Shaping a helical minibinder against HypB

The target was the bacterial hydrogenase maturation factor HypB: MVSLEARILDKNDRLAERNRGWLAGRGVFSLNLMSSPGAGKTTLLEKTLAELAGEFPLAVVEGDQETTHDAERIRQAGCNVVQINTGQGCHLEADMVAQGLQEIDPAAGSVVFIENVGNLVCPALFDLGEAARVVILAVTEGEDKPAKYPHMFHGADLILINKIDLLPYLSFDLERCLGYLHEVAHHAEVLQISAATGAGLEPWFAWLRAHRNRALSEAGKVLAGS

The starting binder had 80 residues: MSFDEELDEIAEEANRNPRLKNVLIKHLPDPRLNDPEFLGEVLREMLREIKERGIELKPRFKEFFEEMIEAAERAARRRR

The predicted pose of the binder on its target:
């Protein structure tokens, strides 16, 4: 069955490589935000957009099954938002993202957040052409999620353990969670944050700035060499 | 028709039918598909969901999956 999965994904993967080349050539850093529902992805995005406002262009491609509520919250934070209705789909695909990117038309030096559908299985399978994958895990979900969904966490470049302000009220075993993450995703950077309170967000902002600056610098080298 | 040719055709059908694709992509990553003890069960769950959602699946493709289920169950019995 692995070969059937790969055959289904082949068309998406070719489109994802087109997206990746297009974004890289424009000096745009894109990231795929993935989580289960209710992990605080939209709240984190709102706080991030507010903090980085005016530093460089920001845009959001939002995958959503049925509601515009999250897109409206993000638009009120002052950035360009394109909402993609996935219907009953549990994920975004590269062609949907390509359409969103054409509508946004991001300027050089932009950061584009792809806010994926809240699901820990399907989104991990679809390359969108993003430069980085960021997985958000809320402490309210329990410490064993990395062991249950290893493919999602293995593919992550950055893992954000969110809602740490709730730790005093929960029996969440943080050391065990970090142990699972080390086993499944030892290459990923792990940050502990609270989007709601703002705790731990400075390393996240620094990570975004560094990756944005790298994307812009790499595009400058390609233009200089042509 | 060879096994590889059948897989190619199923993949093409899935890419023309998003409702079918969504169900296939939900089940195909299941690690139980790597275990002969559970392969048949996972494929049965997949076919049940296709039917429950009223998704059209060509009889030939349904037969392909049913043959895989039978082969998996045969292999599981041989290991006992």
């Amino acid at each position: 069955m692995v070969s059937l999965e790969a055959r289904i994904l082949d068309k998406n993967d070719r489109l994802a490589e087109r997206n990746r080349g297009w974004l890289a050539g424009r000096g745009v850093f894109s990231l795929n935000l993935m989580s289960s529902p209710g992990a605080g992805k939209t709240t984190l995005l709102e706080k991030t957009l507010a903090e980085l406002a005016g530093e460089f262009p920001l845009a959001v491609v939002e995958g959503d099954q049925e509601t515009t509520h999250d897109a409206e919250r993000i638009r009120q934070a002052g950035c360009n938002v394109v909402q993609i209705n996935t219907g009953q789909g549990c994920h975004l695909e590269a062609d949907m993202v390509a359409q969103g990117l054409q509508e946004i038309d991001p300027a050089a030096g932009s950061v584009v957040f792809i806010e994926n559908v809240g699901n820990l299985v399907c989104p991990a399978l679809f390359d969108l052409g993003e430069a980085a994958r960021v997985v958000i895990l809320a402490v309210t979900e329990g410490e064993d999620k990395p062991a249950k969904y290893p493919h999602m966490f293995h593919g992550a470049d950055l893992i954000l353990i969110n809602k740490i302000d709730l730790l005093p009220y929960l029996s969440f075993d943080l050391e065990r969670c970090l142990g699972y993450l080390h086993e499944v995703a030892h290459h990923a950077e792990v940050l502990q944050i609270s989007a709601a309170t703002g705790a731990g967000l400075e390393p996240w902002f620094a990570w975004l700035r560094a990756h944005r600056n790298r994307a812009l610098s790499e595009a400058g080298k390609v233009l200089a060499g042509s | 028709m060879s096994f590889d040719e059948e897989l190619d055709e199923i993949a093409e059908e899935a890419n023309r039918n998003p409702r079918l694709k969504n169900v296939l992509i939900k089940h195909l990553p299941d690690p139980r598909l790597n275990d002969p003890e559970f392969l048949g069960e996972v494929l049965r769950e997949m076919l049940r969901e296709i039917k429950e959602r009223g998704i059209e699946l060509k009889p030939r493709f349904k037969e392909f999956f049913e043959e895989m289920i039978e082969a998996a169950e045969r292999a599981a019995r041989r290991r006992r």

The site on HypB included an N-terminal helical stretch bearing Leu4, Glu5, Arg7, Ile8 and Leu9, along with Cys90, Glu93, Val121, Cys122, Leu125, Phe126 and His151. All the structures and binding outcomes here came from computation, and none was measured. Each mutant was compared with the reference, meaning the best design so far. At first this was the starting binder, which the model could not place reliably on the target.

Changing leucine 7 to glutamine, in the binder's first helix, left predicted binding about the same. Neither version settled into a dependable pose, so there were no contacts to compare, and the leucine stayed.

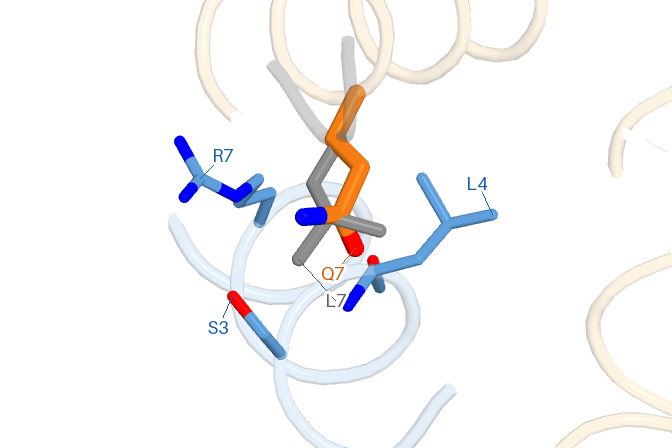
Leucine 7 to glutamine near target Ser3, Leu4 and Arg7, with the old side chain gray, the new one orange and target residues blue. In every panel, a dashed line is a polar contact in that particular model; a bond that most other predictions lack is treated as absent in the text.

With proline 29 to lysine, in the second helix, predicted binding was stronger. A defined pose emerged, in which the lysine formed a salt bridge with the target's Glu5 and lay against its Leu125. The charge pair probably helped, as may the removal of a proline, which tends to disrupt helices. This mutant became the reference.

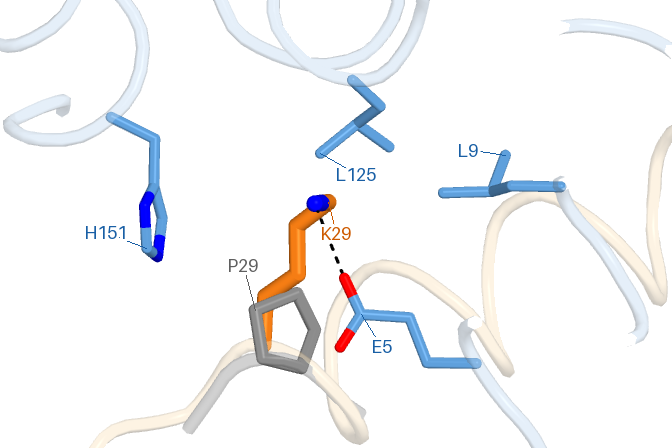
Proline 29 to lysine beside target Glu5, Leu9, Leu125 and His151, with the old binder overlaid on the new pose.

Phenylalanine 65 to tyrosine, in the fourth helix, was disfavored by the calculation. The phenylalanine had rested on the target's Met1 and Leu4, and with tyrosine the pose became uncertain. An added hydroxyl may be hard to accommodate in such nonpolar surroundings.

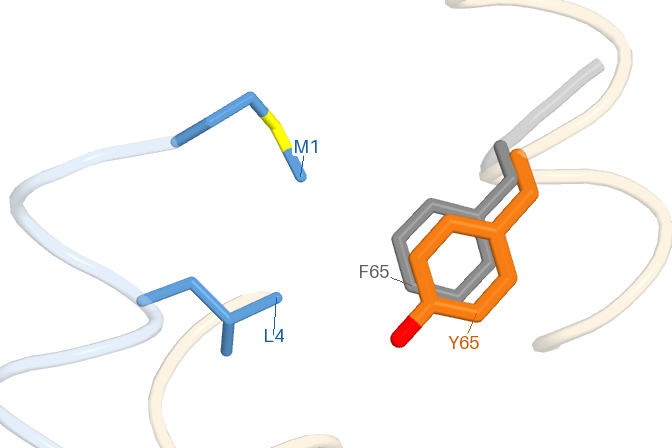
Phenylalanine 65 to tyrosine, with target Met1 and Leu4.

Predicted affinity decreased with asparagine 15 to glycine. From the first helix, the asparagine had hydrogen-bonded to the backbone of the target's Ile8, whereas glycine made no lasting contact. Glycine's flexibility may also have loosened the helix.

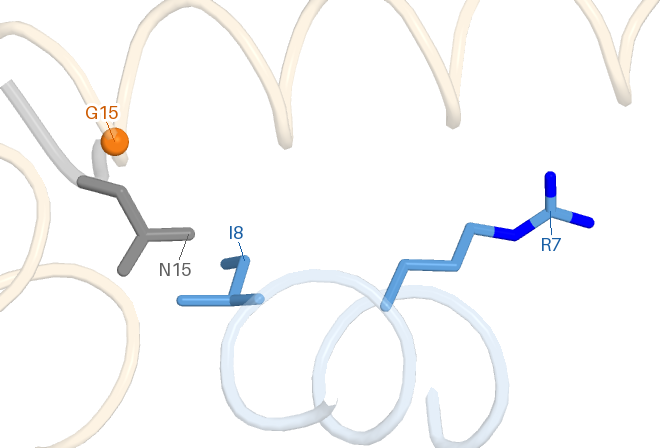
Asparagine 15 to glycine, with target Arg7 and Ile8.

Leucine 24 to isoleucine, in the second helix, made little difference to predicted binding. Both side chains leaned on the target's Ile8, suggesting that either hydrophobic shape could serve. A few contacts shifted elsewhere, and the reference was kept.

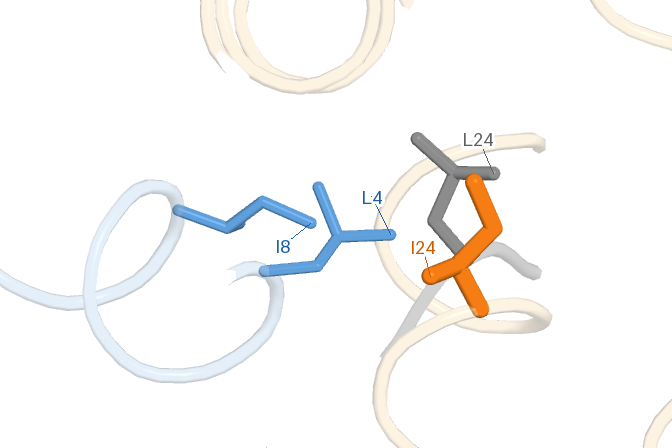
Leucine 24 to isoleucine, with target Leu4 and Ile8.

The calculation was also largely indifferent to phenylalanine 64 to glycine. Unlike its neighbor Phe65, this binder position had no persistent contact with HypB in either form. The binder's Leu28 and Leu33 let go of the target's Met1 at no evident cost, and the mutation was not retained.

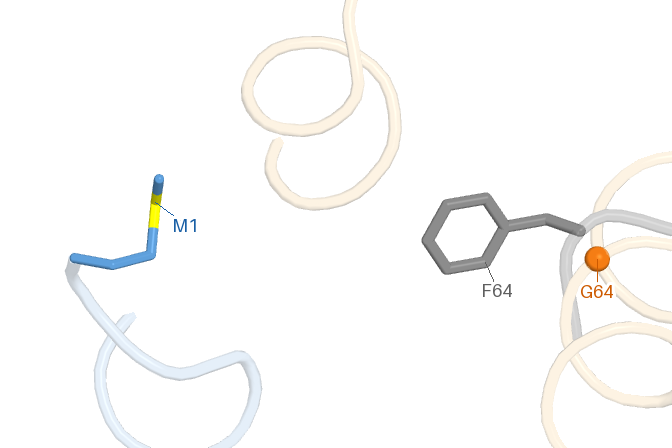
Phenylalanine 64 to glycine, with target Met1.

Lysine 21 to methionine, in the second helix, made predicted binding much weaker. The lysine had laid its hydrocarbon stem against the target's Ile8 and Phe126 while its charged tip paired with Glu93. Methionine offered similar length without the charge, and the model no longer found a reliable pose, which suggested that the salt bridge mattered.

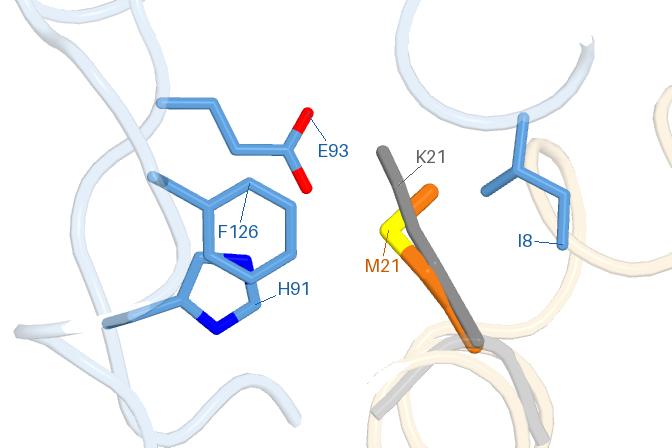
Lysine 21 to methionine, with target Ile8, His91, Glu93 and Phe126.

Further along that helix, leucine 28 to phenylalanine decreased predicted affinity. The leucine had nestled against the target's Met1, Leu4 and Glu5, but the mutant could not be placed with confidence. The rigid ring was perhaps a poor fit for that space.

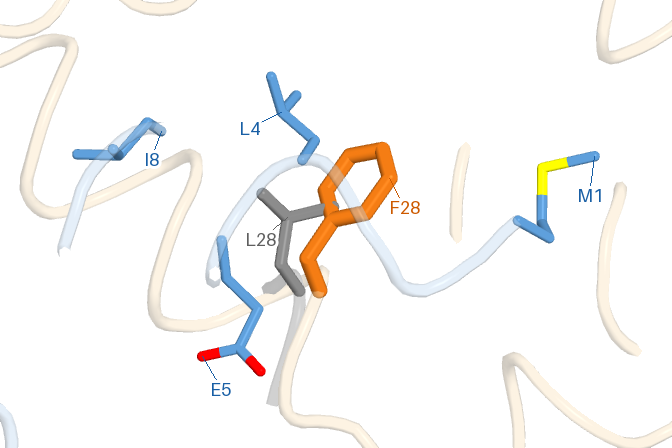
Leucine 28 to phenylalanine, with target Met1, Leu4, Glu5 and Ile8.

Asparagine 22 to valine, also in the second helix, was strongly favored by the calculation. The asparagine had touched the target's Cys122, and valine reached Cys90 as well. A small nonpolar group plausibly suited these cysteines better than an amide. Elsewhere, the binder's Asp4 gained a backbone hydrogen bond to the target's Arg7. This mutant, carrying Val22 and Lys29, became the reference.

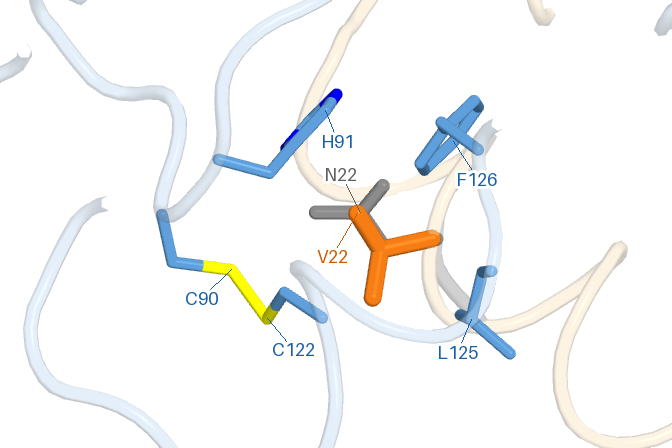
Asparagine 22 to valine, with target Cys90, His91, Cys122, Leu125 and Phe126.

Combining arginine 19 to histidine with leucine 28 to arginine sharply decreased predicted affinity. Position 19 only grazed the target's Gln88, before and after. The new Arg28 traded the target's Met1 and Leu4 for Leu9 and hydrogen bonds with Glu5 and Leu125. Meanwhile, the binder's Lys29 lost its Glu5 salt bridge and its contact with Leu125. The arginine may have displaced its neighbor, though neither mutation was tested alone.

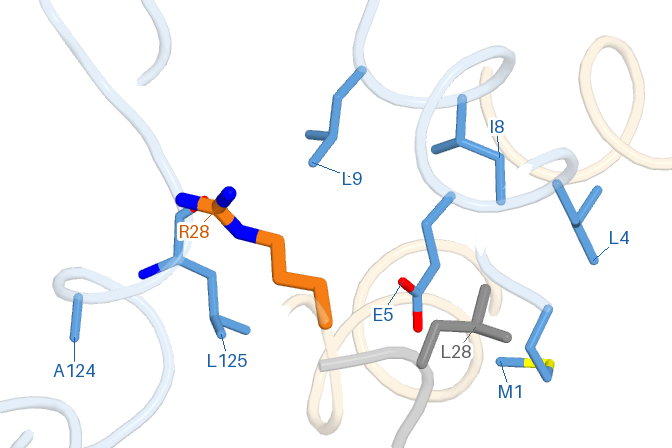
Leucine 28 to arginine, with target Met1, Leu4, Glu5, Ile8, Leu9 and Leu125.

Predicted binding was weaker for leucine 7 to tyrosine together with asparagine 15 to leucine. The tyrosine kept the leucine's contacts with the target's Leu4 and Arg7, adding Ser3 and a hydrogen bond to the Met1 backbone. However, Leu15 could not hydrogen-bond to the target's Ile8 as asparagine had, and the binder's Val22 slipped off Cys122. The lost bond echoed the glycine result, but the two mutations' effects could not be separated.

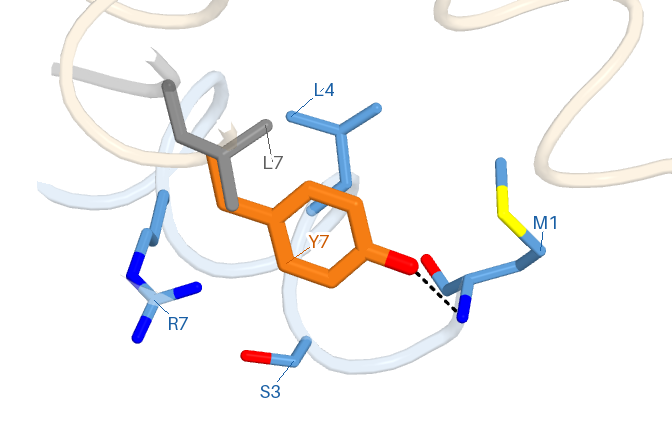
Leucine 7 to tyrosine, with target Met1, Ser3, Leu4 and Arg7.

Aspartate 8 to glutamine, paired with leucine 28 to valine, was heavily disfavored by the calculation. The aspartate's salt bridge to the target's Arg7 gave way to a hydrogen bond, and the shorter valine no longer reached the target's Leu4. The binder's Asp4 also lost its bond to Arg7, and its Lys29 left Leu125. Either mutation, or both, could have been responsible.

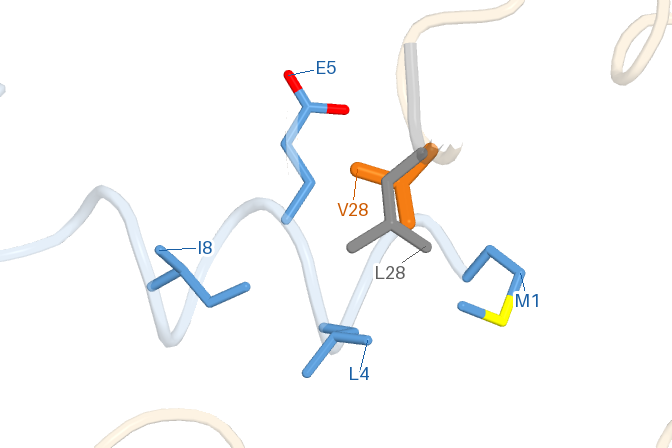
Leucine 28 to valine, with target Met1, Leu4, Glu5 and Ile8.

Predicted affinity increased when leucine 7 to glutamine was joined by leucine 39 to lysine. The glutamine still lay against the target's Leu4 and Arg7 and added a hydrogen bond to the Leu4 backbone. In the third helix, Leu39 had merely brushed the target's Met1, and lysine stayed clear of HypB. The new bond or a more polar surface may have helped, despite contacts lost elsewhere. Glutamine alone had been tried only before there was a defined pose, so the credit remained unassigned. Both mutations entered the reference.

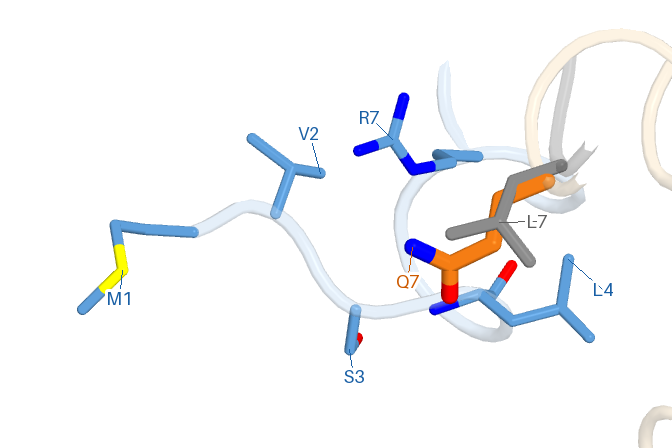
Leucine 7 to glutamine, with target Met1, Val2, Ser3, Leu4 and Arg7.

Leucine 33 to methionine, in a loop, with proline 59 to glutamate, in the fourth helix, left predicted affinity essentially unchanged. Neither position engaged the target consistently before or after, and the pair was not carried forward.

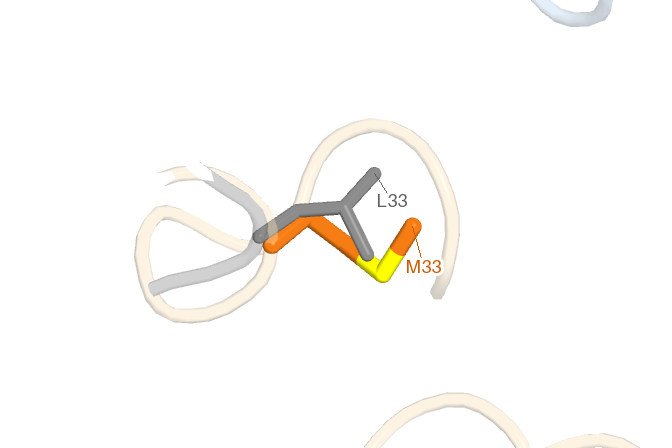
Leucine 33 to methionine, with no target residue near enough to draw.

Lysine 21 to tyrosine gave far weaker predicted binding. The ring preserved contact with the target's Ile8 and Phe126 and added Leu9, but the Glu93 salt bridge vanished, and the binder's Val22 came away from both cysteines. As with methionine, hydrophobic contact apparently could not replace the charge.

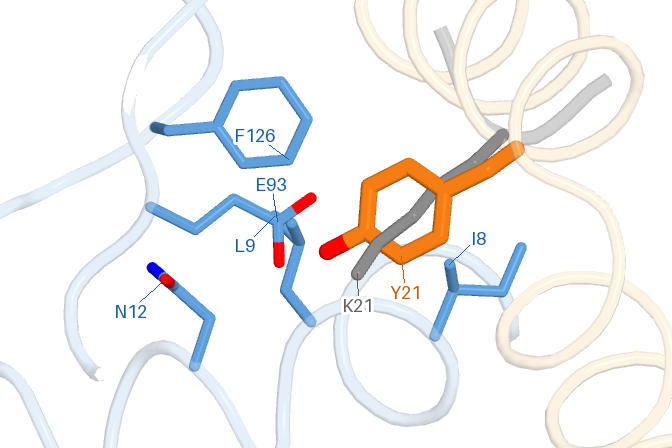
Lysine 21 to tyrosine, with target Ile8, Leu9, Asn12, Glu93 and Phe126.

The calculation disfavored lysine 29 to histidine. Like lysine, histidine lay against the target's Glu5, Leu125 and His151, but hydrogen bonds to Glu5 and His151 replaced the salt bridge, and the binder's Val22 lost Cys122. A shorter, mostly neutral side chain seemed a poorer partner for the glutamate.

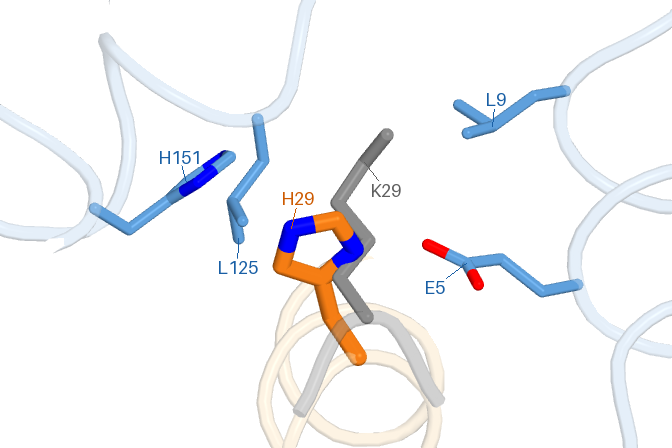
Lysine 29 to histidine, with target Glu5, Leu9, Leu125 and His151.

The best design overall carried Gln7, Val22, Lys29 and Lys39, with a confidently modelled interface and much stronger predicted binding than the start: MSFDEEQDEIAEEANRNPRLKVVLIKHLKDPRLNDPEFKGEVLREMLREIKERGIELKPRFKEFFEEMIEAAERAARRRR

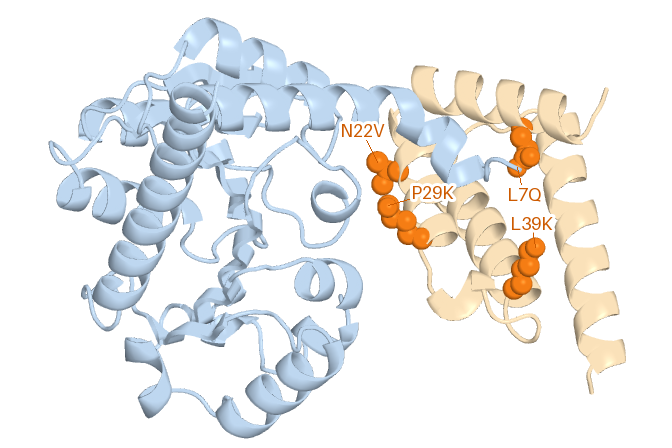
The final complex, with the target pale blue, the binder pale orange and the mutated side chains as orange spheres.

What the predictions favored against HypB was nonpolar packing flanked by complementary charges. The binder's second helix called for lysines at 21 and 29, facing the target's Glu93 and Glu5, and a small hydrophobic residue at 22 against Cys90, Cys122 and Phe126. Aliphatic residues at 24 and 25 covered the target's Ile8, while the binder's Leu28 and Phe65 met its Leu4. From the first helix, Asp4 and Asp8 paired with the target's Arg7, and the amides of Gln7 and Asn15 bonded to its backbone.

The changes to avoid, by these predictions, were removing the charge at binder position 21 or 29, adding a hydroxyl at 65, and replacing Asn15 or Leu28, although some of the evidence at those last two positions came from paired mutations.